Shaping a nanobody against structural protein P5

The target is structural protein P5 from Enterobacterales, or possibly one domain of it. The site combines loops carrying aromatic and charged side chains with a neighboring helical surface rich in arginine.

Target sequence: MIKISRGIRNNNPGNIEYNEANYWKGQLPHDKSIEKRFCRFESSEYGIRALFALLRTYQRRYSLQTVSQLISRWAPSNENQTSDYINDVAKALNVSPNTFINLENKSILIKLAKSIIKHENGTQPYDDETFERAWNLL

Starting nanobody: QVQLQESGGGLVQAGGSLRLSCTTSGFTSSILAISWFRQAPGEEREFVGRIELKNGITYYADSVKGRFTISRDNAKNTFYLQMNSLKTEDTAVYYCAAHVEEGMDPYWGQGTQVTVSS

In silico complex, binder last:
């Protein structure tokens, strides 16, 4: 398949929504002719970095400590779809959905981000070096 | 107590210049960036420009590029918006905003009115 998802095309694999009042490092100026709803980043490393930062903020600011809590905040729409999402992510991390996870841990954060990227885009196309560069940009 | 205070607004003729100031105080965390926004009556708030504090890089909306410049003073708690070649379309309340955490709401000032007459 040569089709590229919206998130991958935007260098925003977490599909972080544009908010004119917010600032993200590496965010491109908003251009409704290109993308009306989501942020665009200058590179995939910055888009992955923004996903890392957002997940850690959810944990620090809102005390979201489990896969279930984090994914429910991330994708609150349909409960059946959210439950499947939670279970897929928990399996990818090899934890139960209600196990406490610490997103200050690099390995855990990268695994969580990879799982979200796969779910949001249908594929996780980035190599480990890209995640390493994104981590080093934090 | 965190505060941003804009000043320097007023009435100016088209083609003229005006410099706005944004003074920051009470911040316990490092400011990552300072943005300027503007809002005319009945319109959505519009991004004007931003300065990233770590690297000094600036960004501007296309509508003001080449006419407006953001800078900071040597004391590093005051930021300026230099507005040159002003047009009647630049009439708005101008706000500064301080970004302390990415993806979170910034701290806002109360705004200063700029009116450009023809």
């Amino acid at each position: 398949m040569i089709k590229i998802s919206r998130g991958i095309r935007n260098n925003n694999p977490g599909n972080i929504e544009y908010n004119e009042a917010n600032y993200w490092k590496g965010q491109l100026p908003h251009d409704k002719s290109i993308e009306k709803r989501f942020c665009r980043f200058e590179s995939s490393e910055y888009g992955i970095r923004a996903l890392f930062a957002l997940l850690r903020t959810y944990q620090r600011r809102y005390s979201l400590q489990t896969v279930s809590q984090l994914i429910s905040r991330w994708a609150p729409s349909n409960e059946n779809q959210t439950s499947d999402y939670i279970n897929d992510v928990a399996k990818a991390l090899n934890v139960s959905p209600n196990t406490f996870i610490n997103l200050e841990n690099k390995s855990i954060l990268i695994k969580l981000a990879k799982s979200i990227i796969k779910h949001e885009n249908g594929t996780q196309p980035y190599d480990d070096e890209t995640f390493e560069r994104a981590w080093n940009l934090l | 107590q965190v505060q941003l205070q804009e000043s320097g607004g007023g009435l100016v003729q088209a083609g003229g210049s005006l410099r706005l100031s944004c003074t920051t105080s009470g911040f316990t965390s490092s400011i990552l960036a300072i943005s300027w926004f503007r809002q005319a009556p009945g319109e959505e708030r519009e991004f004007v420009g931003r300065i990233e504090l770590k690297n000094g890089i600036t960004y501007y909306a296309d509508s003001v590029k080449g006419r407006f410049t953001i800078s900071r003073d040597n004391a590093k708690n005051t930021f300026y918006l230099q507005m040159n070649s002003l047009k009647t379309e630049d009439t708005a309340v101008y706000y500064c905003a301080a970004h302390v955490e990415e993806g979170m709401d910034p701290y806002w000032g109360q705004g200063t009115q700029v009116t450009v007459s023809s």

At the start, the nanobody's three binding loops, CDR1, CDR2 and CDR3, gather around target Tyr23, while its framework meets target Glu20 and Ala21. All structures and binding effects here are computed, not measured. Each design is built on and compared with the best so far, called the reference. Mutations are always in the nanobody, and the partners they touch belong to the target.

What do Val100Thr and Glu102Asp do in CDR3? Val100 has no steady partner, while Glu102 touches Tyr23, Trp24 and the Lys25 backbone and forms a salt bridge with Arg49.

Prediction: The pair is expected to enhance affinity and becomes the reference. Thr100 grazes Tyr23, and Asp102 pairs with Arg61, which nanobody Glu101 releases. Nanobody Leu32, Phe37 and Phe47 gain contacts, so the shorter acid may help the interface settle, though neither mutation is tested alone.

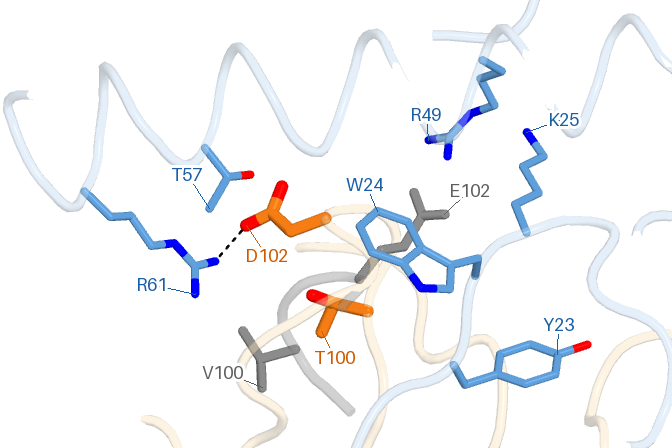
Val100Thr and Glu102Asp, with old side chains gray, new ones orange, and target residues including Tyr23, Arg49 and Arg61 blue. In every panel, a dashed line is a polar contact in that particular model; some don't hold up in repeat predictions, and the text doesn't count them.

How about Ala33Gln with Asp105Ala? Ala33 in CDR1 rests against Tyr23, and Asp105 in CDR3 bonds with Asn22, Arg61 and Tyr62.

Prediction: This design is far less likely to bind, by the model, and finds no reliable placement. Glutamine may crowd Tyr23, and alanine cannot form a salt bridge with Arg61.

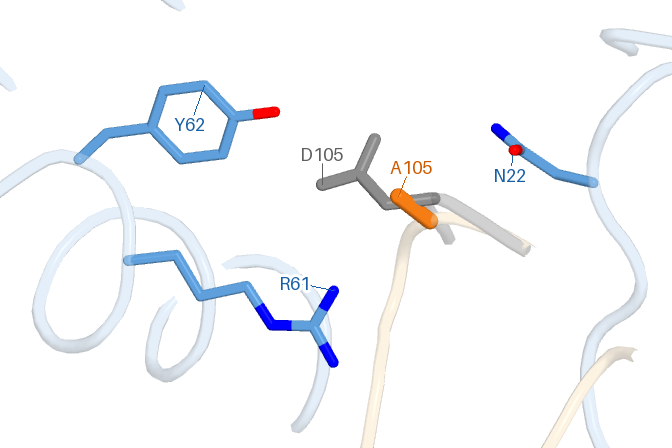
Asp105Ala overlaid on the reference pose, near target Asn22, Arg61 and Tyr62.

What if Ala33Met comes with Asp102Ser? These replace the small side chain beside Tyr23 and the acid paired with Arg61.

Prediction: The combination is computed to be strongly unfavorable, leaving the binding arrangement uncertain. Added bulk at 33 or lost charge at 102 could be responsible.

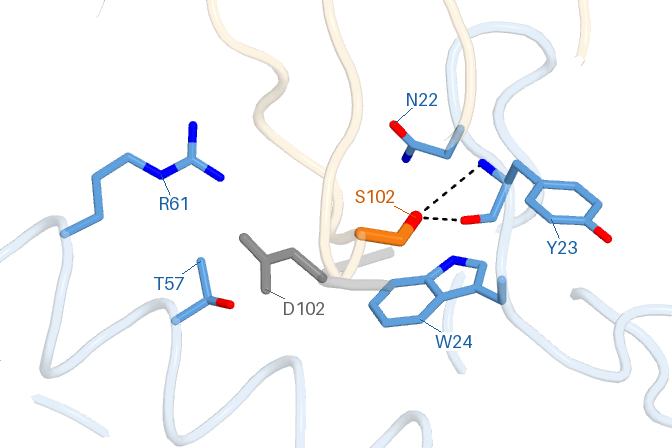
Asp102Ser near target Tyr23, Trp24 and Arg61.

How does CDR3 respond to Gly103Leu and Met104Ile? Gly103 shares a backbone hydrogen bond with Tyr23, and Met104 nestles against Trp24, Thr57 and Tyr58.

Prediction: The design is predicted to bind more weakly. Leu103 loses that bond and only brushes Thr57 and Arg61, while Ile104 trades Tyr58 for Ala53 and Leu54. The backbone bond may need a loop shape that glycine adopts most easily.

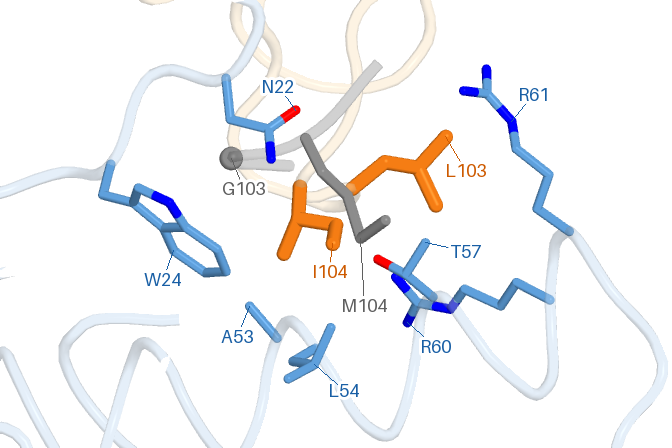
Gly103Leu and Met104Ile among target Trp24, Ala53, Leu54, Thr57 and Arg61.

What follows from Glu52Val and Lys54Arg in CDR2? Glu52 lies against Tyr23, and Lys54 has no lasting contact.

Prediction: This variant is predicted to bind more tightly and takes over as the reference. Val52 keeps the Tyr23 contact, and Arg54 forms a salt bridge with Glu42. Both the new charge pair and a nonpolar neighbor for the ring plausibly help.

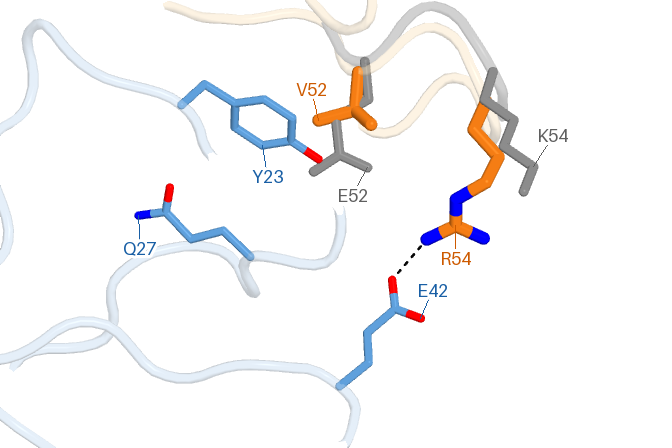
Glu52Val and Lys54Arg with target Tyr23, Gln27 and Glu42.

What happens when Arg50Leu and Glu101Gln remove two charges? Arg50 in CDR2 touches Tyr23 and bonds to the Glu20 backbone. Glu101 in CDR3 now makes salt bridges with Lys25 and Arg49.

Prediction: The change is predicted to be advantageous, and both mutations join the reference. Leu50 stays against Tyr23, Gln101 hydrogen-bonds to Arg49, and nanobody Asp102 adds packing against Arg61. Leucine may cover the ring without the cost of burying a charge.

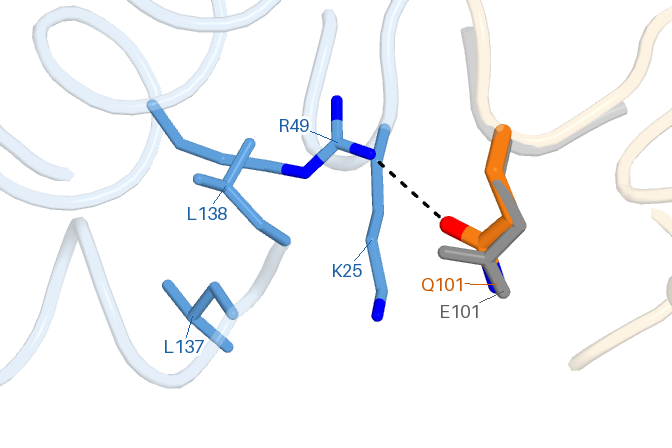
Glu101Gln beside target Lys25, Arg49 and Leu137.

What about Leu50Phe and Tyr59Pro, both in CDR2? Leu50 contacts Tyr23, and Tyr59 leans on Pro29.

Prediction: Together they are expected to reduce affinity sharply. Phe50 still meets Tyr23, but Pro59 has no steady partner. Proline removes an aromatic surface and may also distort the backbone.

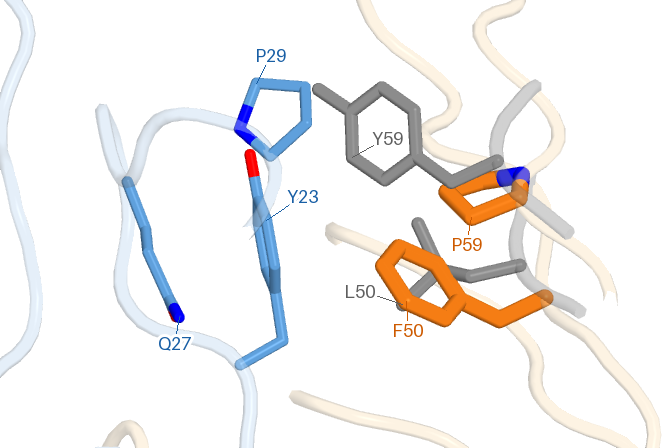
Leu50Phe and Tyr59Pro with target Tyr23, Gln27 and Pro29.

How do Tyr59Asn and Gly103Arg fare? The original residues supply the Pro29 contact and the backbone bond to Tyr23.

Prediction: Binding is predicted to be much weaker. Asn59 still reaches Pro29, but Arg103 holds nothing steadily, and nanobody Gln101 loses its bonds to Arg49. A large side chain at 103 probably disturbs the surrounding loop.

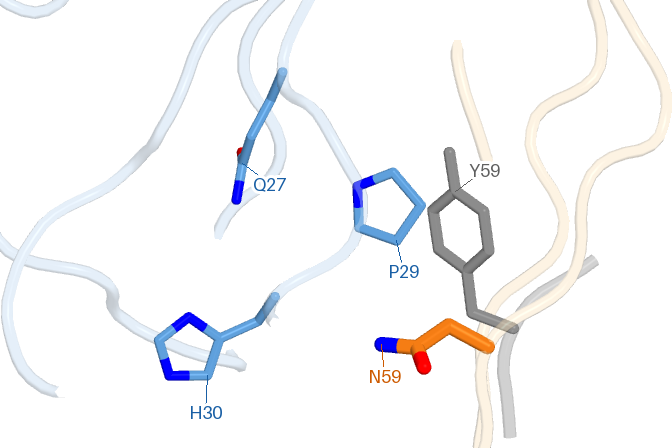
Tyr59Asn near target Gln27, Pro29 and His30.

And Tyr59Arg with Gly103Ala, at the same contacts with Pro29 and Tyr23?

Prediction: By the model, this nanobody is much less likely to bind, and no dependable complex emerges. Even a methyl group may be too much at 103, although losing the ring at 59 could also explain the result.

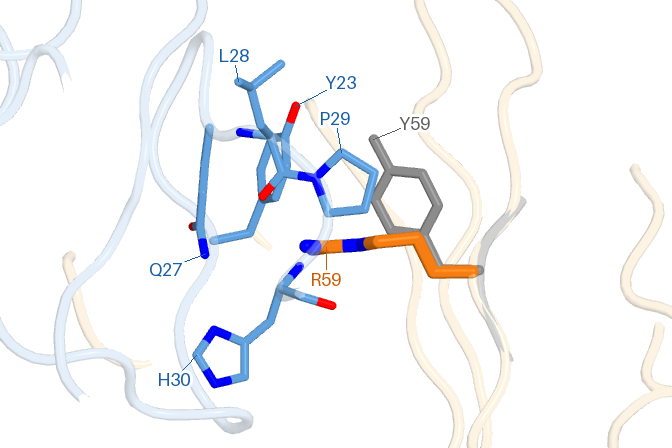
Tyr59Arg overlaid on the reference pose, near target Gln27, Pro29 and His30.

What comes of His99Phe and Asp102Asn? In CDR3, His99 sits against Asn22 and Tyr23, while Asp102 pairs with Arg61.

Prediction: The mutations are predicted to be severely damaging. The nanobody shifts, with Phe99 adding Ala21 and Asn102 only skimming Trp24, Ala53 and Thr57. Asparagine resembles aspartate in size but is neutral, so the missing salt bridge is a likely contributor.

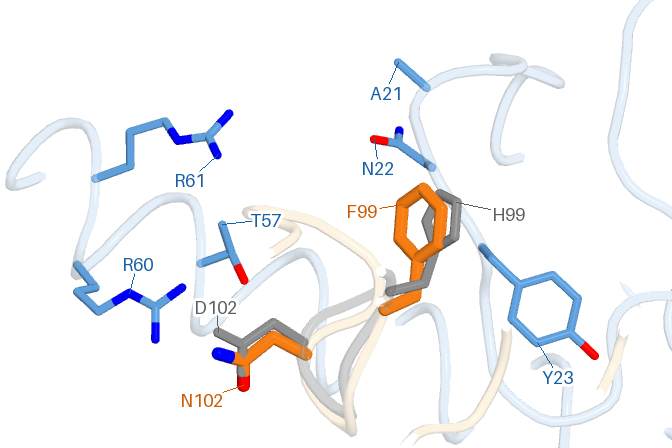
His99Phe and Asp102Asn with target Ala21, Asn22, Tyr23 and Arg61.

Where do Tyr59Arg and Met104Val lead? Tyr59 covers Pro29, and Met104 spans Trp24, Thr57 and Tyr58.

Prediction: A large drop in affinity is expected. Arg59 instead hydrogen-bonds to Tyr18 and the Asn22 backbone, Val104 retains only Thr57, and nanobody Leu50 leaves Tyr23. The new bonds apparently cannot repay the lost packing.

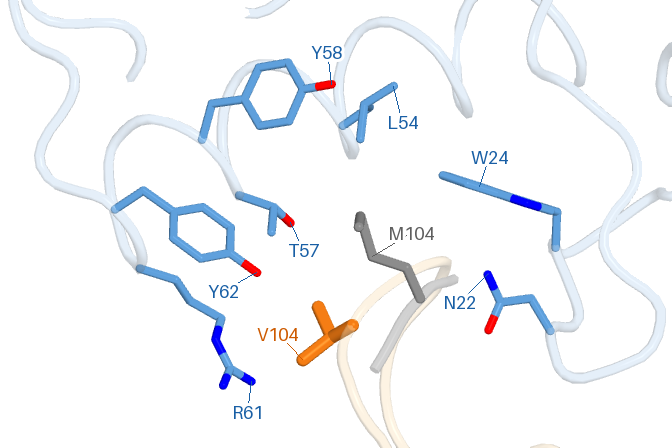
Met104Val among target Trp24, Thr57 and Tyr58.

What if Gln101Arg and Gly103Glu add charges to CDR3? Gln101 hydrogen-bonds to Arg49, and Gly103 to Tyr23.

Prediction: This is computed to be highly unfavorable. Arg101 keeps only its backbone bond to Arg49, Glu103 loses Tyr23, and nanobody Asp102 and Asp105 release Arg61 and Tyr62, respectively. Repulsion between arginines and a reshaped loop are both plausible causes.

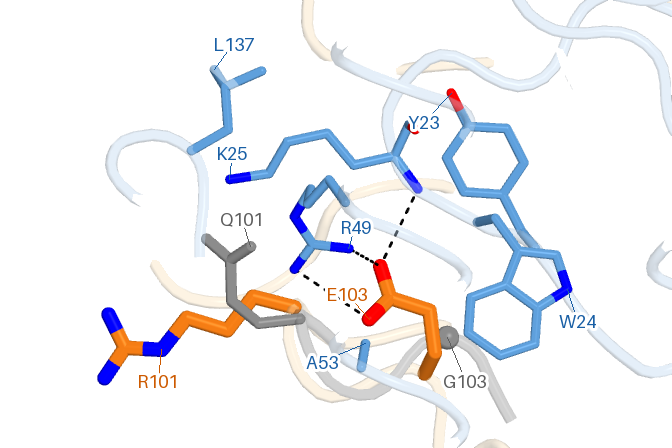
Gln101Arg and Gly103Glu near target Tyr23, Lys25 and Arg49.

How do Leu50Asp and Gly103Val affect the hold on Tyr23, which both original residues touch?

Prediction: The model makes binding far less likely and cannot place the nanobody with confidence. Aspartate would put a charge into a nonpolar contact, and branched valine may strain the backbone at 103.

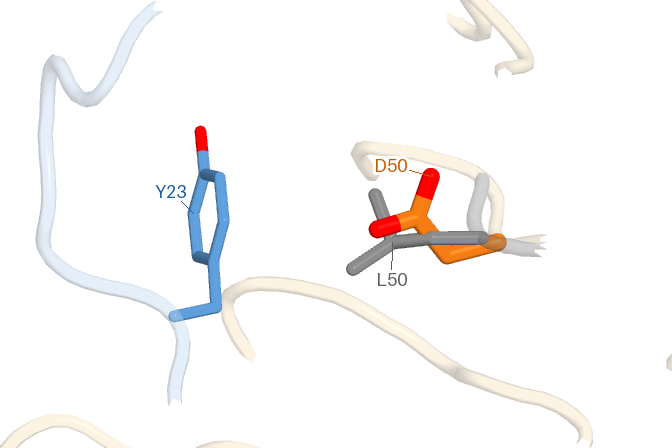
Leu50Asp overlaid on the reference pose, beside target Tyr23.

What does Leu32Ile do alongside Tyr59Arg? Leu32 in CDR1 touches Tyr23 and Lys25, while Tyr59 meets Pro29.

Prediction: The design is predicted to bind far more weakly. Ile32 keeps both partners, but Arg59 leaves Pro29 for a glancing contact with Tyr18, and nanobody Asp102 loses Arg61. The contacts cast more suspicion on 59, without isolating it.

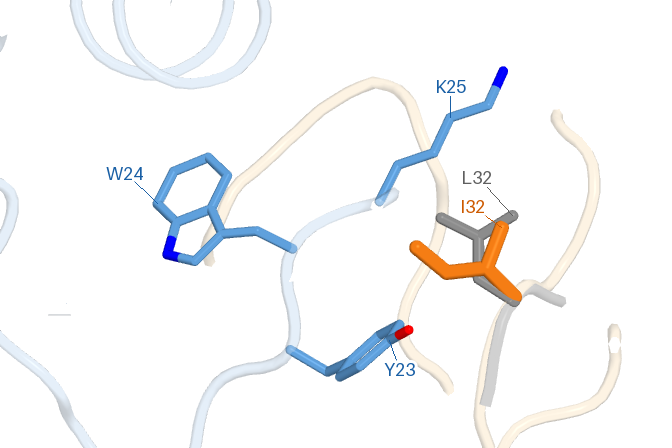
Leu32Ile with target Tyr23, Trp24 and Lys25.

What is the effect of Val52Met and Arg54Tyr? Val52 flanks Tyr23, and Arg54 pairs with Glu42.

Prediction: The pair is predicted to be very damaging, yielding no trustworthy pose. Tyrosine cannot replace the salt bridge, and methionine may be too long for the space beside Tyr23.

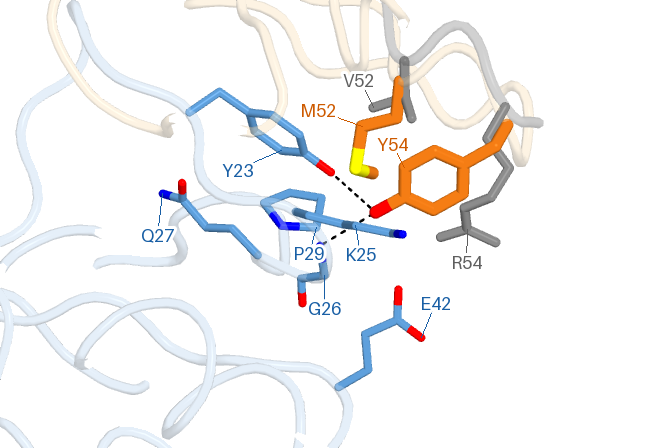
Val52Met and Arg54Tyr near target Tyr23, Gln27 and Glu42.

How does Tyr59Arg combine with Asp102Asn, replacing the residues that hold Pro29 and Arg61?

Prediction: Affinity is expected to fall steeply. Arg59 bonds to Tyr18 and the Asn22 backbone, while Asn102 settles against Trp24 and Ala53. These contacts seem poor substitutes for the aromatic packing and salt bridge.

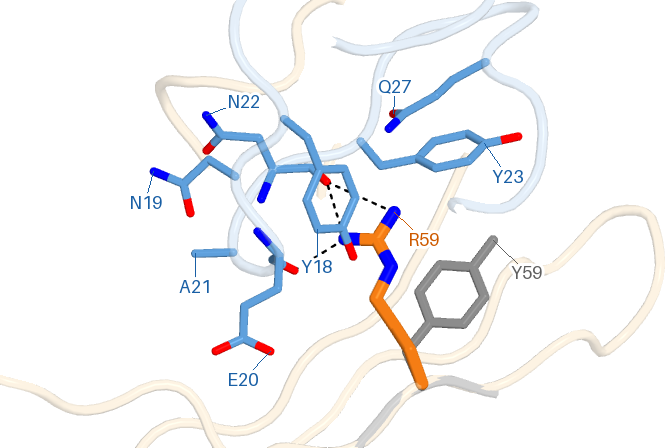
Tyr59Arg near target Tyr18 and Asn22, with the reference nanobody laid onto the new pose.

What do Gly103Arg and Pro106Leu bring to CDR3? Gly103 bonds to the Tyr23 backbone, and Pro106 rests on Ala21.

Prediction: This variant is computed to be much less likely to bind, and its position is unresolved. Replacing both a flexible glycine and a rigid proline may change the loop's shape.

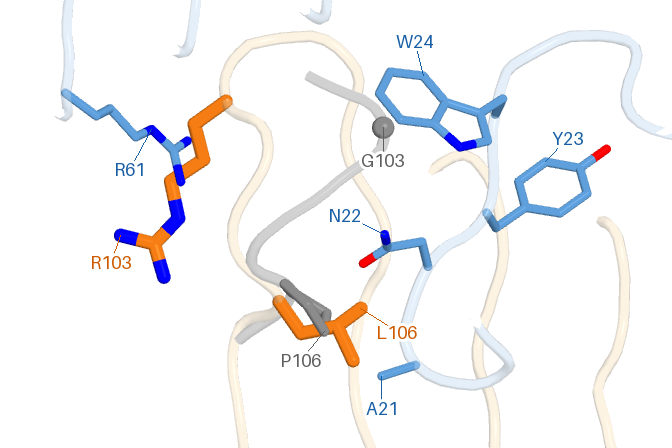
Gly103Arg and Pro106Leu overlaid on the reference pose, near target Ala21 and Tyr23.

What about Asp102Asn with Met104Tyr? Asp102 engages Arg61, and Met104 lies among Trp24, Thr57 and Tyr58.

Prediction: The outcome is computed to be strongly unfavorable. Asn102 gives up Arg61, Tyr104 exchanges Tyr58 for Leu54 and Tyr62, and nanobody Gly103 and Asp105 lose their hydrogen bonds to Tyr23 and Tyr62. Lost charge and added bulk may together displace the loop.

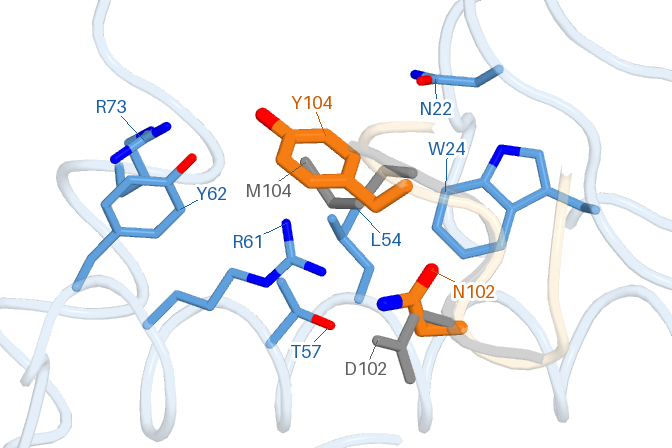
Asp102Asn and Met104Tyr among target Trp24, Leu54, Arg61 and Tyr62.

The best design overall carries Arg50Leu, Glu52Val, Lys54Arg, Val100Thr, Glu101Gln and Glu102Asp. It is predicted to bind far more tightly than the start, with moderate confidence in the modelled interface.

Its sequence: QVQLQESGGGLVQAGGSLRLSCTTSGFTSSILAISWFRQAPGEEREFVGLIVLRNGITYYADSVKGRFTISRDNAKNTFYLQMNSLKTEDTAVYYCAAHTQDGMDPYWGQGTQVTVSS

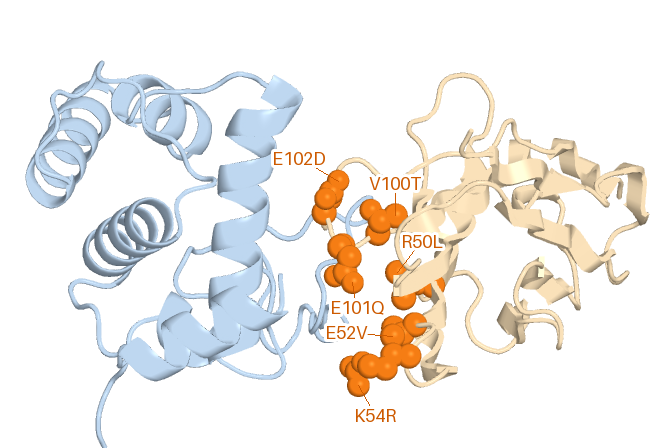
The whole final complex, with the target pale blue, the nanobody pale orange and side chains that differ from the start as orange spheres.

The predictions favor a compact, largely nonpolar pocket around target Tyr23, formed by nanobody Leu32, Ala33, Leu50, Val52 and His99, with Gly103 bonding backbone to backbone. They also favor an aromatic Tyr59 against target Pro29 and a flexible Met104 among target Trp24, Thr57 and Tyr58. Charges suit positions with a matching partner: Asp102 and Asp105 for target Arg61, and Arg54 for target Glu42. Neutral Gln101 suffices for target Arg49.

Because the mutations come in pairs, individual roles remain inferences. Still, the predictions argue against enlarging nanobody position 33, replacing glycine at 103, removing the charges at 54, 102 or 105, placing a charge at 50, or giving up Tyr59 or Met104 for new contacts nearby.